# Side chains at the interface of a dUTP diphosphatase minibinder

The binder covers a surface of dUTP diphosphatase formed mainly by a short strand near the N-terminus and the loops on either side of it. Several arginines share this surface with small polar residues and exposed nonpolar groups.

Target sequence: MMTGHKNISIRRLHPDAHPLRRGSSQAAATDVAYVGDKSIVIHPGQVVKVPTGWAFAVPDQIAMQVLPRSGLSTKRFLRPANTPGLLDPDYRGELFVALENFGNNVARIDPGEYIAQIMFVPFYKPMFQIENVLSDTERGDGGFGSTEERGRG

Starting minibinder, 92 residues: MNRKVKAFNDDLAENQISLAEVIDLETGNILVIQIFKEDGGFVAYVEDYKKLEDGTVTYSAETNLPVEPLEEFTEEDILEIAERFDEWEAEQ

Computed backbone of the complex, before any changes:
Amino acid sequence: MMTGHKNISIRRLHPDAHPLRRGSSQAAATDVAYVGDKSIVIHPGQVVKVPTGWAFAVPDQIAMQVLPRSGLSTKRFLRPANTPGLLDPDYRGELFVALENFGNNVARIDPGEYIAQIMFVPFYKPMFQIENVLSDTERGDGGFGSTEERGRG
Amino acid sequence: MNRKVKAFNDDLAENQISLAEVIDLETGNILVIQIFKEDGGFVAYVEDYKKLEDGTVTYSAETNLPVEPLEEFTEEDILEIAERFDEWEAEQ
Repeated sequence: MMTGHKNISIRRLHPDAHPLRRGSSQAAATDVAYVGDKSIVIHPGQVVKVPTGWAFAVPDQIAMQVLPRSGLSTKRFLRPANTPGLLDPDYRGELFVALENFGNNVARIDPGEYIAQIMFVPFYKPMFQIENVLSDTERGDGGFGSTEERGRG
Repeated sequence: MNRKVKAFNDDLAENQISLAEVIDLETGNILVIQIFKEDGGFVAYVEDYKKLEDGTVTYSAETNLPVEPLEEFTEEDILEIAERFDEWEAEQ
């Protein structure tokens, strides 16, 4: 029987860390905010390491992805530089967001602004086997479109 | 009930009216209360987090509670929502 829910323990590392929140009751991802005392100025092309004040105990076979917050990307041209960021389940340190200004103007983020979202995804950890010849499929190395030809011998 | 309300309304999401934490000072449990404007009125989305022995917190329960459409939600309003959540949880 598969359970649908995994609980993720979190630790507040900074007393002023802002709550993890959803953008709506149906949101798949969780917003994370900058914790700090001062605004951060980000020049065009600059990447700054933004603290969130939270650490996560992610269960085995779940990875945390760091994703851009839509409005921040489309309107203010700020995004996680390494998006999608991937945190392995054994990382217990503070979540930092490497926030990049990919626009042409100086940008600023204030304490408490929500600067990224995170999502938790199950993953498969394969064991690779090196082969000289791979097994054949209908697609082979044909790419997009070859699937539609598959139904006729 | 010995609870502290902390408001976080500086950067609200679209259609979000209020964001607050309600912290149970005896247990360290946290309610995260998000109030959204929806068709037909305001809804408080409440998430309950229980504090574990190692100092972390973990999700325990959640529900949506209809609330009056106020221009501003005070600490007293937030505490009332927390009490309504307690009543809901006790009925589960």

All structures and effects on binding described here are computed, and none has been tested by experiment. Each variant is made from the baseline, the best design so far, and is compared with it.

## 1. Valine 32 to arginine

Mutating valine 32 to arginine is predicted to weaken binding greatly. Val32, on the binder's third strand, lightly touches target Pro19 and Leu20. With arginine, the binder cannot be placed reliably. A long, charged side chain probably fits poorly against this nonpolar patch.

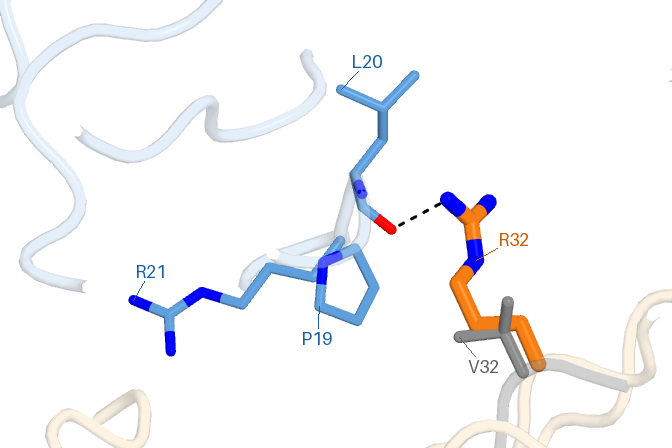
Valine 32 (gray) to arginine (orange), with target Pro19, Leu20 and Arg21 in blue. The close-ups each come from a single predicted structure, whose polar contacts are dashed; the description keeps to bonds found in a majority of the models.

## 2. Glutamine 16 to arginine

If the binder acquires glutamine 16 to arginine, the complex is expected to be less stable. Gln16, in a binder loop, hydrogen-bonds to target Arg21, whereas the variant has no dependable bound structure. The likely difficulty is that a hydrogen-bond acceptor gives way to a positive charge facing another.

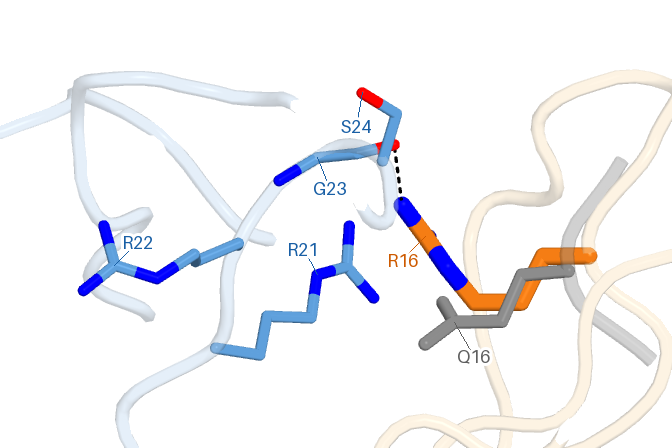
Glutamine 16 to arginine, beside target Arg21 through Ser24.

## 3. Threonine 58 to tryptophan and tyrosine 59 to histidine

For predicted binding, threonine 58 to tryptophan with tyrosine 59 to histidine is roughly neutral. On the binder's fifth strand, Thr58 only grazes target Asn7, Ile8 and Ser9, while Trp58 rests against Asn7. Meanwhile, His59 loses the backbone hydrogen bond that Tyr59 makes to Asn7. Gain and loss may cancel, and neither mutation is kept.

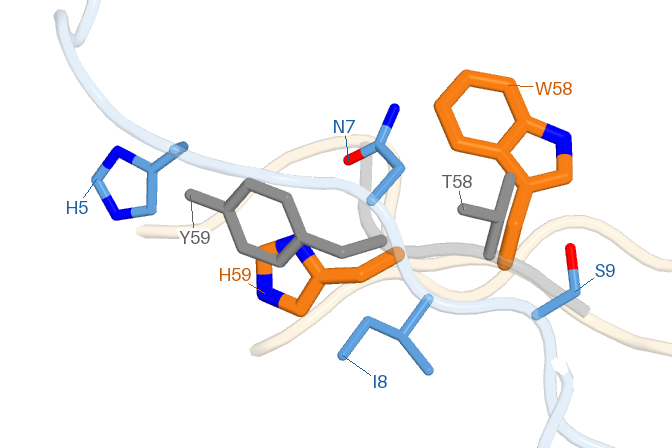
Threonine 58 to tryptophan and tyrosine 59 to histidine, near target His5, Asn7, Ile8 and Ser9.

## 4. Alanine 13 to tryptophan

The computed effect of alanine 13 to tryptophan is a large reduction in binding. Ala13, in a binder loop, lies against target Gly23, and the variant finds no convincing placement. Glycine lets a partner come close to the backbone, so there is probably room for a methyl group but not an indole ring.

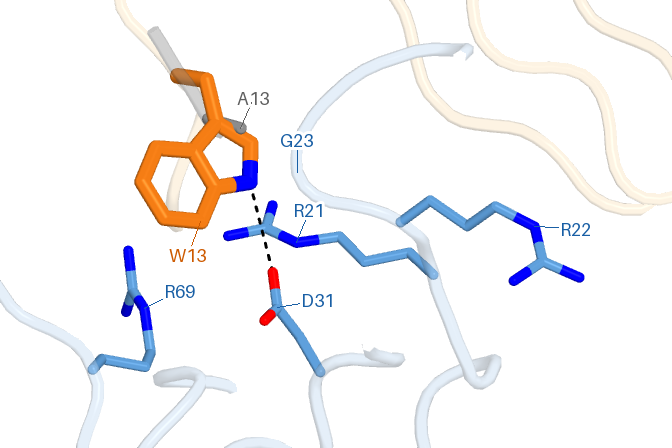
Alanine 13 to tryptophan, with target Arg21, Arg22, Gly23, Asp31 and Arg69.

## 5. Phenylalanine 36 to serine

For the binder carrying phenylalanine 36 to serine, modeled association is disfavored relative to the baseline. Phe36, on the binder's third strand, covers target Gly23 and Ser24. With serine the bound arrangement is uncertain, plausibly because a small hydroxyl group cannot replace a broad ring laid over the loop.

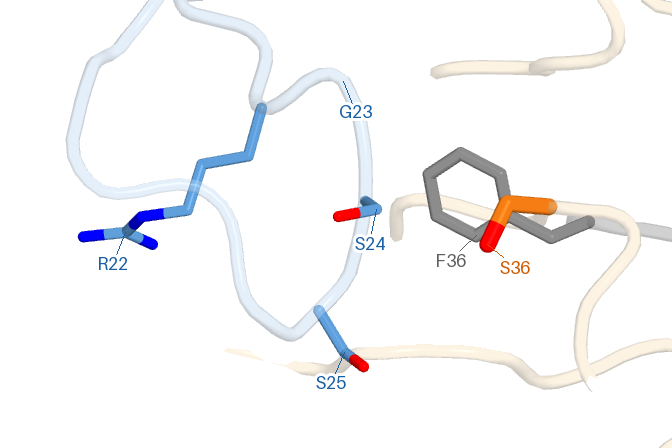
Phenylalanine 36 to serine, beside target Arg22 through Ser25.

## 6. Glutamate 21 to aspartate and glycine 55 to tyrosine

The predicted outcome of glutamate 21 to aspartate with glycine 55 to tyrosine is a large loss of binding. Glu21, on the binder's second strand, forms a salt bridge with target Arg12 and contacts Pro19. Gly55, on its fifth strand, brushes target Arg11. No reliable complex emerges for the variant. Aspartate may be too short or tyrosine too bulky, but the pair cannot tell us which.

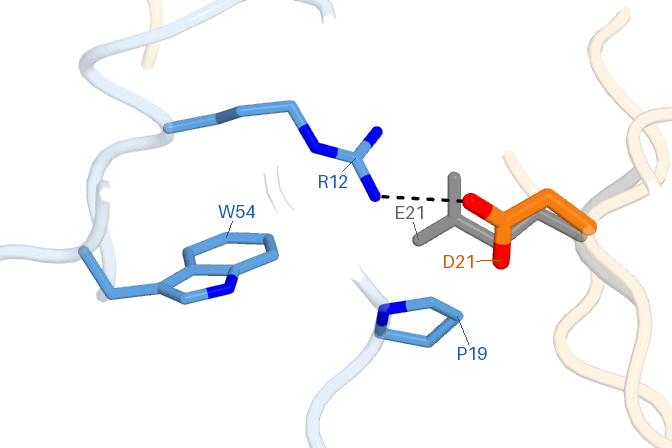
Glutamate 21 to aspartate, with target Arg12, Pro19 and Trp54.

## 7. Phenylalanine 8 to leucine

Mutating phenylalanine 8 to leucine sharply weakens modeled binding. Phe8, in a binder loop, sits against target His18 and Pro19, and with leucine the binder's position becomes ill defined. Aromatic rings pair well with histidine and proline, which suggests that shape matters here as well as hydrophobicity.

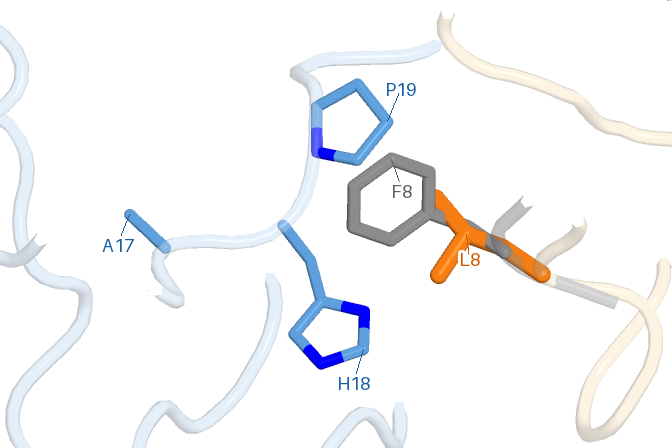
Phenylalanine 8 to leucine, beside target Ala17, His18 and Pro19.

## 8. Valine 57 to leucine

If the binder acquires valine 57 to leucine, the complex is expected to be much more stable. Val57, on the binder's fifth strand, contacts target Ile10 and shares a backbone hydrogen bond with it. Leu57 keeps both interactions and also reaches target Trp54, although binder Thr56 loses contact with Ile10. The longer side chain probably buries more nonpolar surface. This variant replaces the starting design as the baseline.

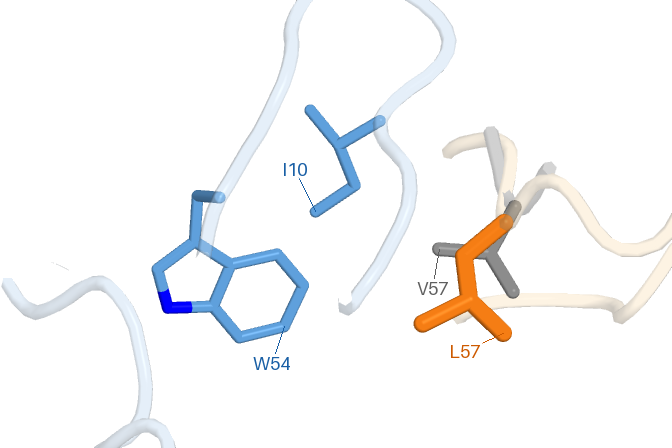
Valine 57 to leucine, with target Ile10 and Trp54.

## 9. Lysine 6 to arginine and leucine 52 to asparagine

For predicted binding, lysine 6 to arginine with leucine 52 to asparagine is beneficial. On the binder's first strand, Arg6 retains lysine's hydrogen bond to the backbone of target Pro15, but loses the salt bridge to Asp16 and approaches the like-charged Arg12. Position 52, on the fourth strand, skims target Ser9 before and after.

These local contacts do not explain the gain. Changes elsewhere may contribute: binder Thr56 regains target Ile10, and binder Thr58 now contacts target Asn7 and hydrogen-bonds to Ser9. Both mutations join the baseline, with neither credited alone.

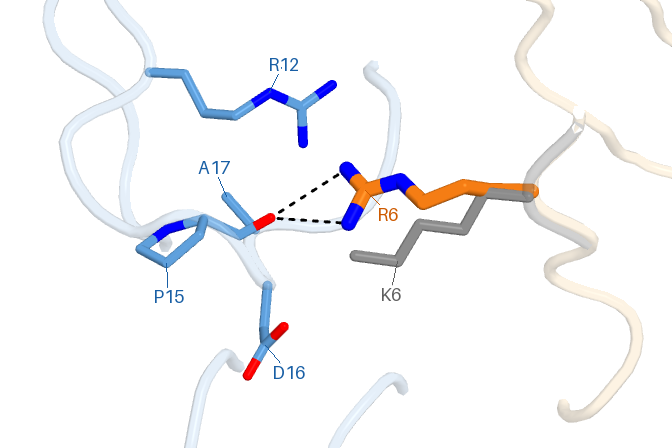
Lysine 6 to arginine, near target Arg12, Pro15, Asp16 and Ala17.

## 10. Glutamate 21 to arginine and glycine 55 to arginine

Judged against the baseline, glutamate 21 to arginine with glycine 55 to arginine brings a large reduction in computed binding. Binder Glu21 pairs with target Arg12 and binder Gly55 lies by target Arg11, so each mutation puts a positive charge near another. The variant has no trustworthy placement. Repulsion is plausible, though losing glutamate or crowding position 55 would account for both this result and that of variant 6.

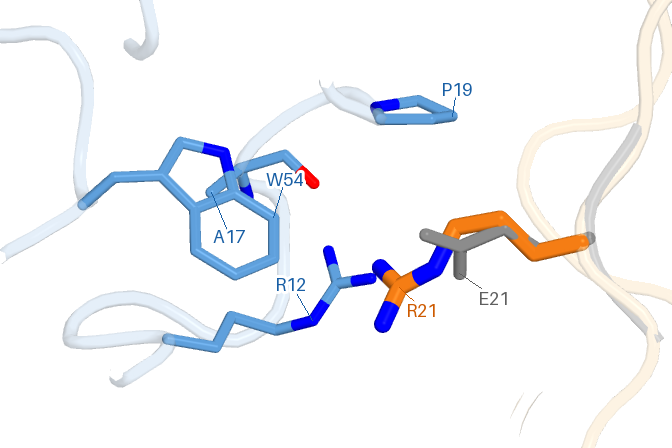
Glutamate 21 to arginine, overlaid on the baseline's pose, with target Arg12, Ala17, Pro19 and Trp54.

## 11. Arginine 6 to glycine and threonine 58 to aspartate

With arginine 6 to glycine and threonine 58 to aspartate, predicted association is less favorable than for the baseline. Binder Gly6 loses the hydrogen bond to target Pro15 and makes no lasting contact. Binder Asp58 keeps the bond to target Ser9 but no longer rests on Asn7.

Farther away, binder Phe8 leaves target His18 and Pro19, and binder Gln16 releases target Arg21. Binder Asn9 gains contacts with target His18, Gly112 and Tyr114, apparently too little to compensate. Either mutation could drive this rearrangement.

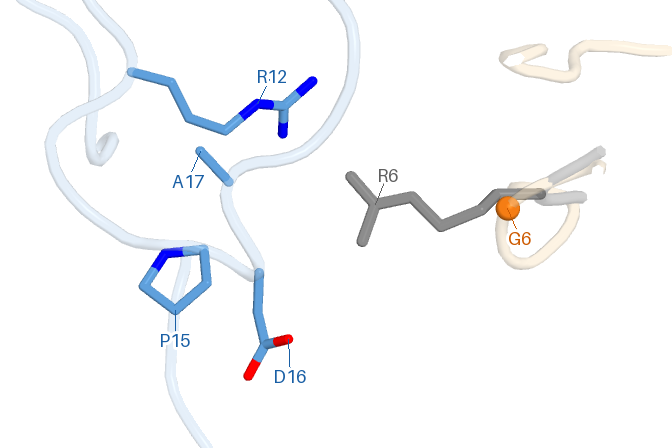
Arginine 6 to glycine, near target Arg12, Pro15, Asp16 and Ala17.

## 12. Aspartate 54 to glutamate

The modeled outcome of aspartate 54 to glutamate is a loss of binding. This binder loop position keeps its charge and its backbone hydrogen bond to target Arg11. However, binder Thr56 trades target Ile10 and Arg11 for Ser9, suggesting that the extra methylene disturbs the seating of the adjoining strand.

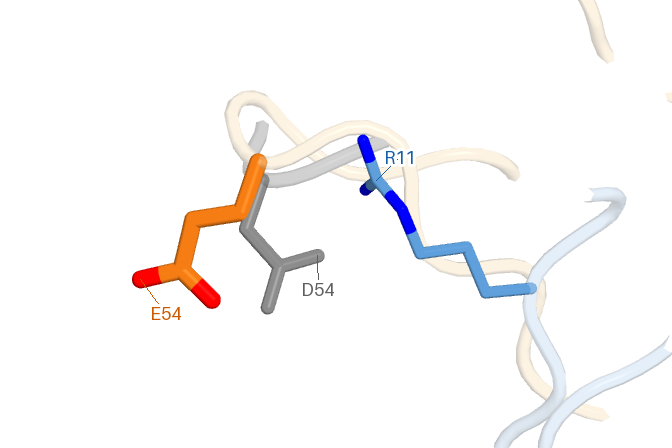
Aspartate 54 to glutamate, beside target Arg11.

## 13. Glutamine 16 to asparagine

Mutating glutamine 16 to asparagine weakens predicted binding. The hydrogen bond to target Arg21 disappears, leaving only glancing contact with Arg21 and Arg22. Together with variant 2, this suggests that the position needs both an acceptor and enough length to deliver it.

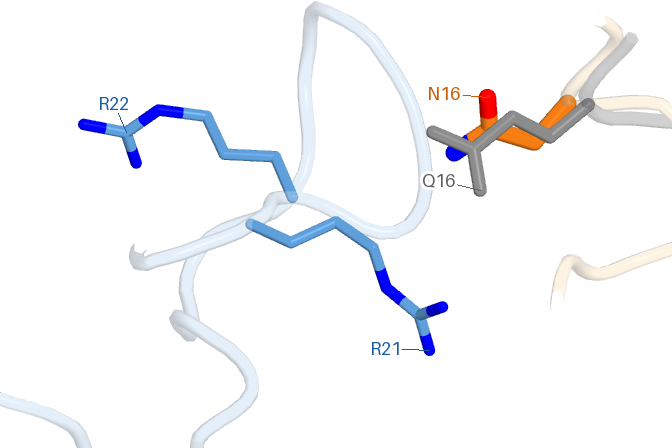
Glutamine 16 to asparagine, with target Arg21 and Arg22.

## 14. Leucine 19 to tyrosine

If the binder acquires leucine 19 to tyrosine, the complex is expected to be far less stable. Leu19, on the binder's second strand, nestles among target Pro19, Arg21 and Tyr114. The variant yields no well-defined complex, probably because the longer, rigid ring overfills this space.

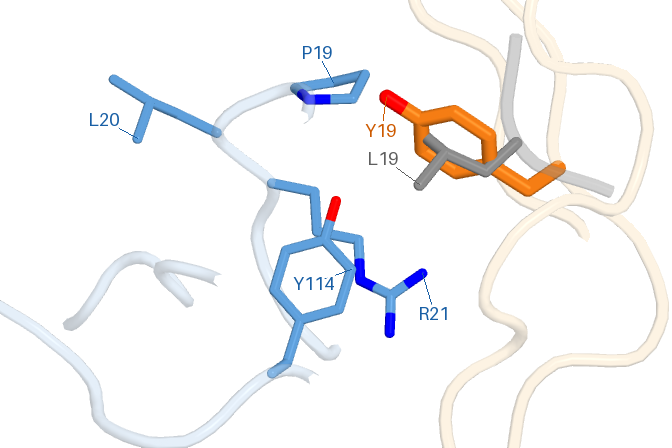
Leucine 19 to tyrosine, with target Pro19, Leu20, Arg21 and Tyr114.

## 15. Tyrosine 59 to methionine

For computed binding, tyrosine 59 to methionine is beneficial. In this baseline, binder Tyr59 no longer hydrogen-bonds to target Asn7 and only grazes it, as does Met59. The contacts therefore leave the gain unexplained. The mutation is kept.

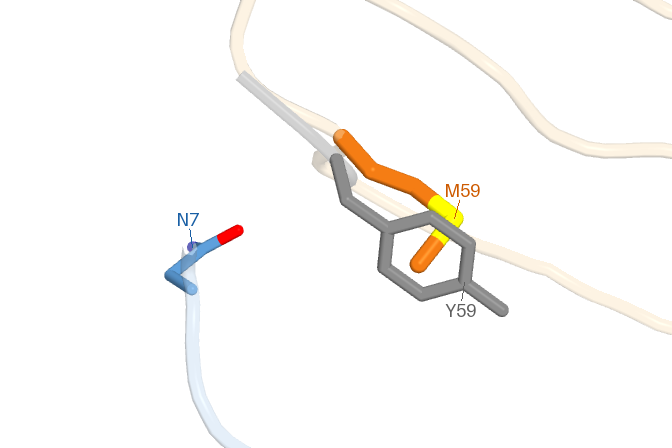
Tyrosine 59 to methionine, beside target Asn7.

## The final design

Variant 15 is the best overall and is predicted to bind far better than the start. It carries lysine 6 to arginine, leucine 52 to asparagine, valine 57 to leucine and tyrosine 59 to methionine.

Final sequence: MNRKVRAFNDDLAENQISLAEVIDLETGNILVIQIFKEDGGFVAYVEDYKKNEDGTLTMSAETNLPVEPLEEFTEEDILEIAERFDEWEAEQ

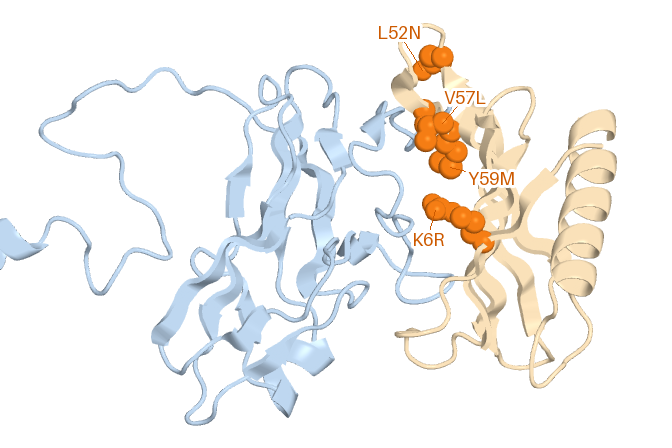
The final complex, with the target pale blue, the binder pale orange and side chains that differ from the start as orange spheres.

## What this target wants from a binder

Along the target's strand, the predictions favor backbone pairing with Ile10 and a leucine at binder position 57 that reaches target Trp54. Nearby on the binder, they prefer aspartate to glutamate at 54 and methionine to tyrosine at 59. Binder Arg6 and Asn52 are supported only as a pair.

Over the target loop from His18 to Ser25, they favor closely fitted binder side chains: aromatic rings at 8 and 36, a small residue at 13, and moderate aliphatic ones at 19 and 32. Target arginines are met by acceptors and acids, with binder Gln16 reaching Arg21 and binder Glu21 reaching Arg12. Binder Asp11 also pairs with target Arg69, though no variant tests it.

The predictions argue against extra bulk at binder positions 13 and 19, arginine at 16 or 32, shortening Gln16, removing the rings at 8 or 36, and replacing Glu21 and Gly55 together.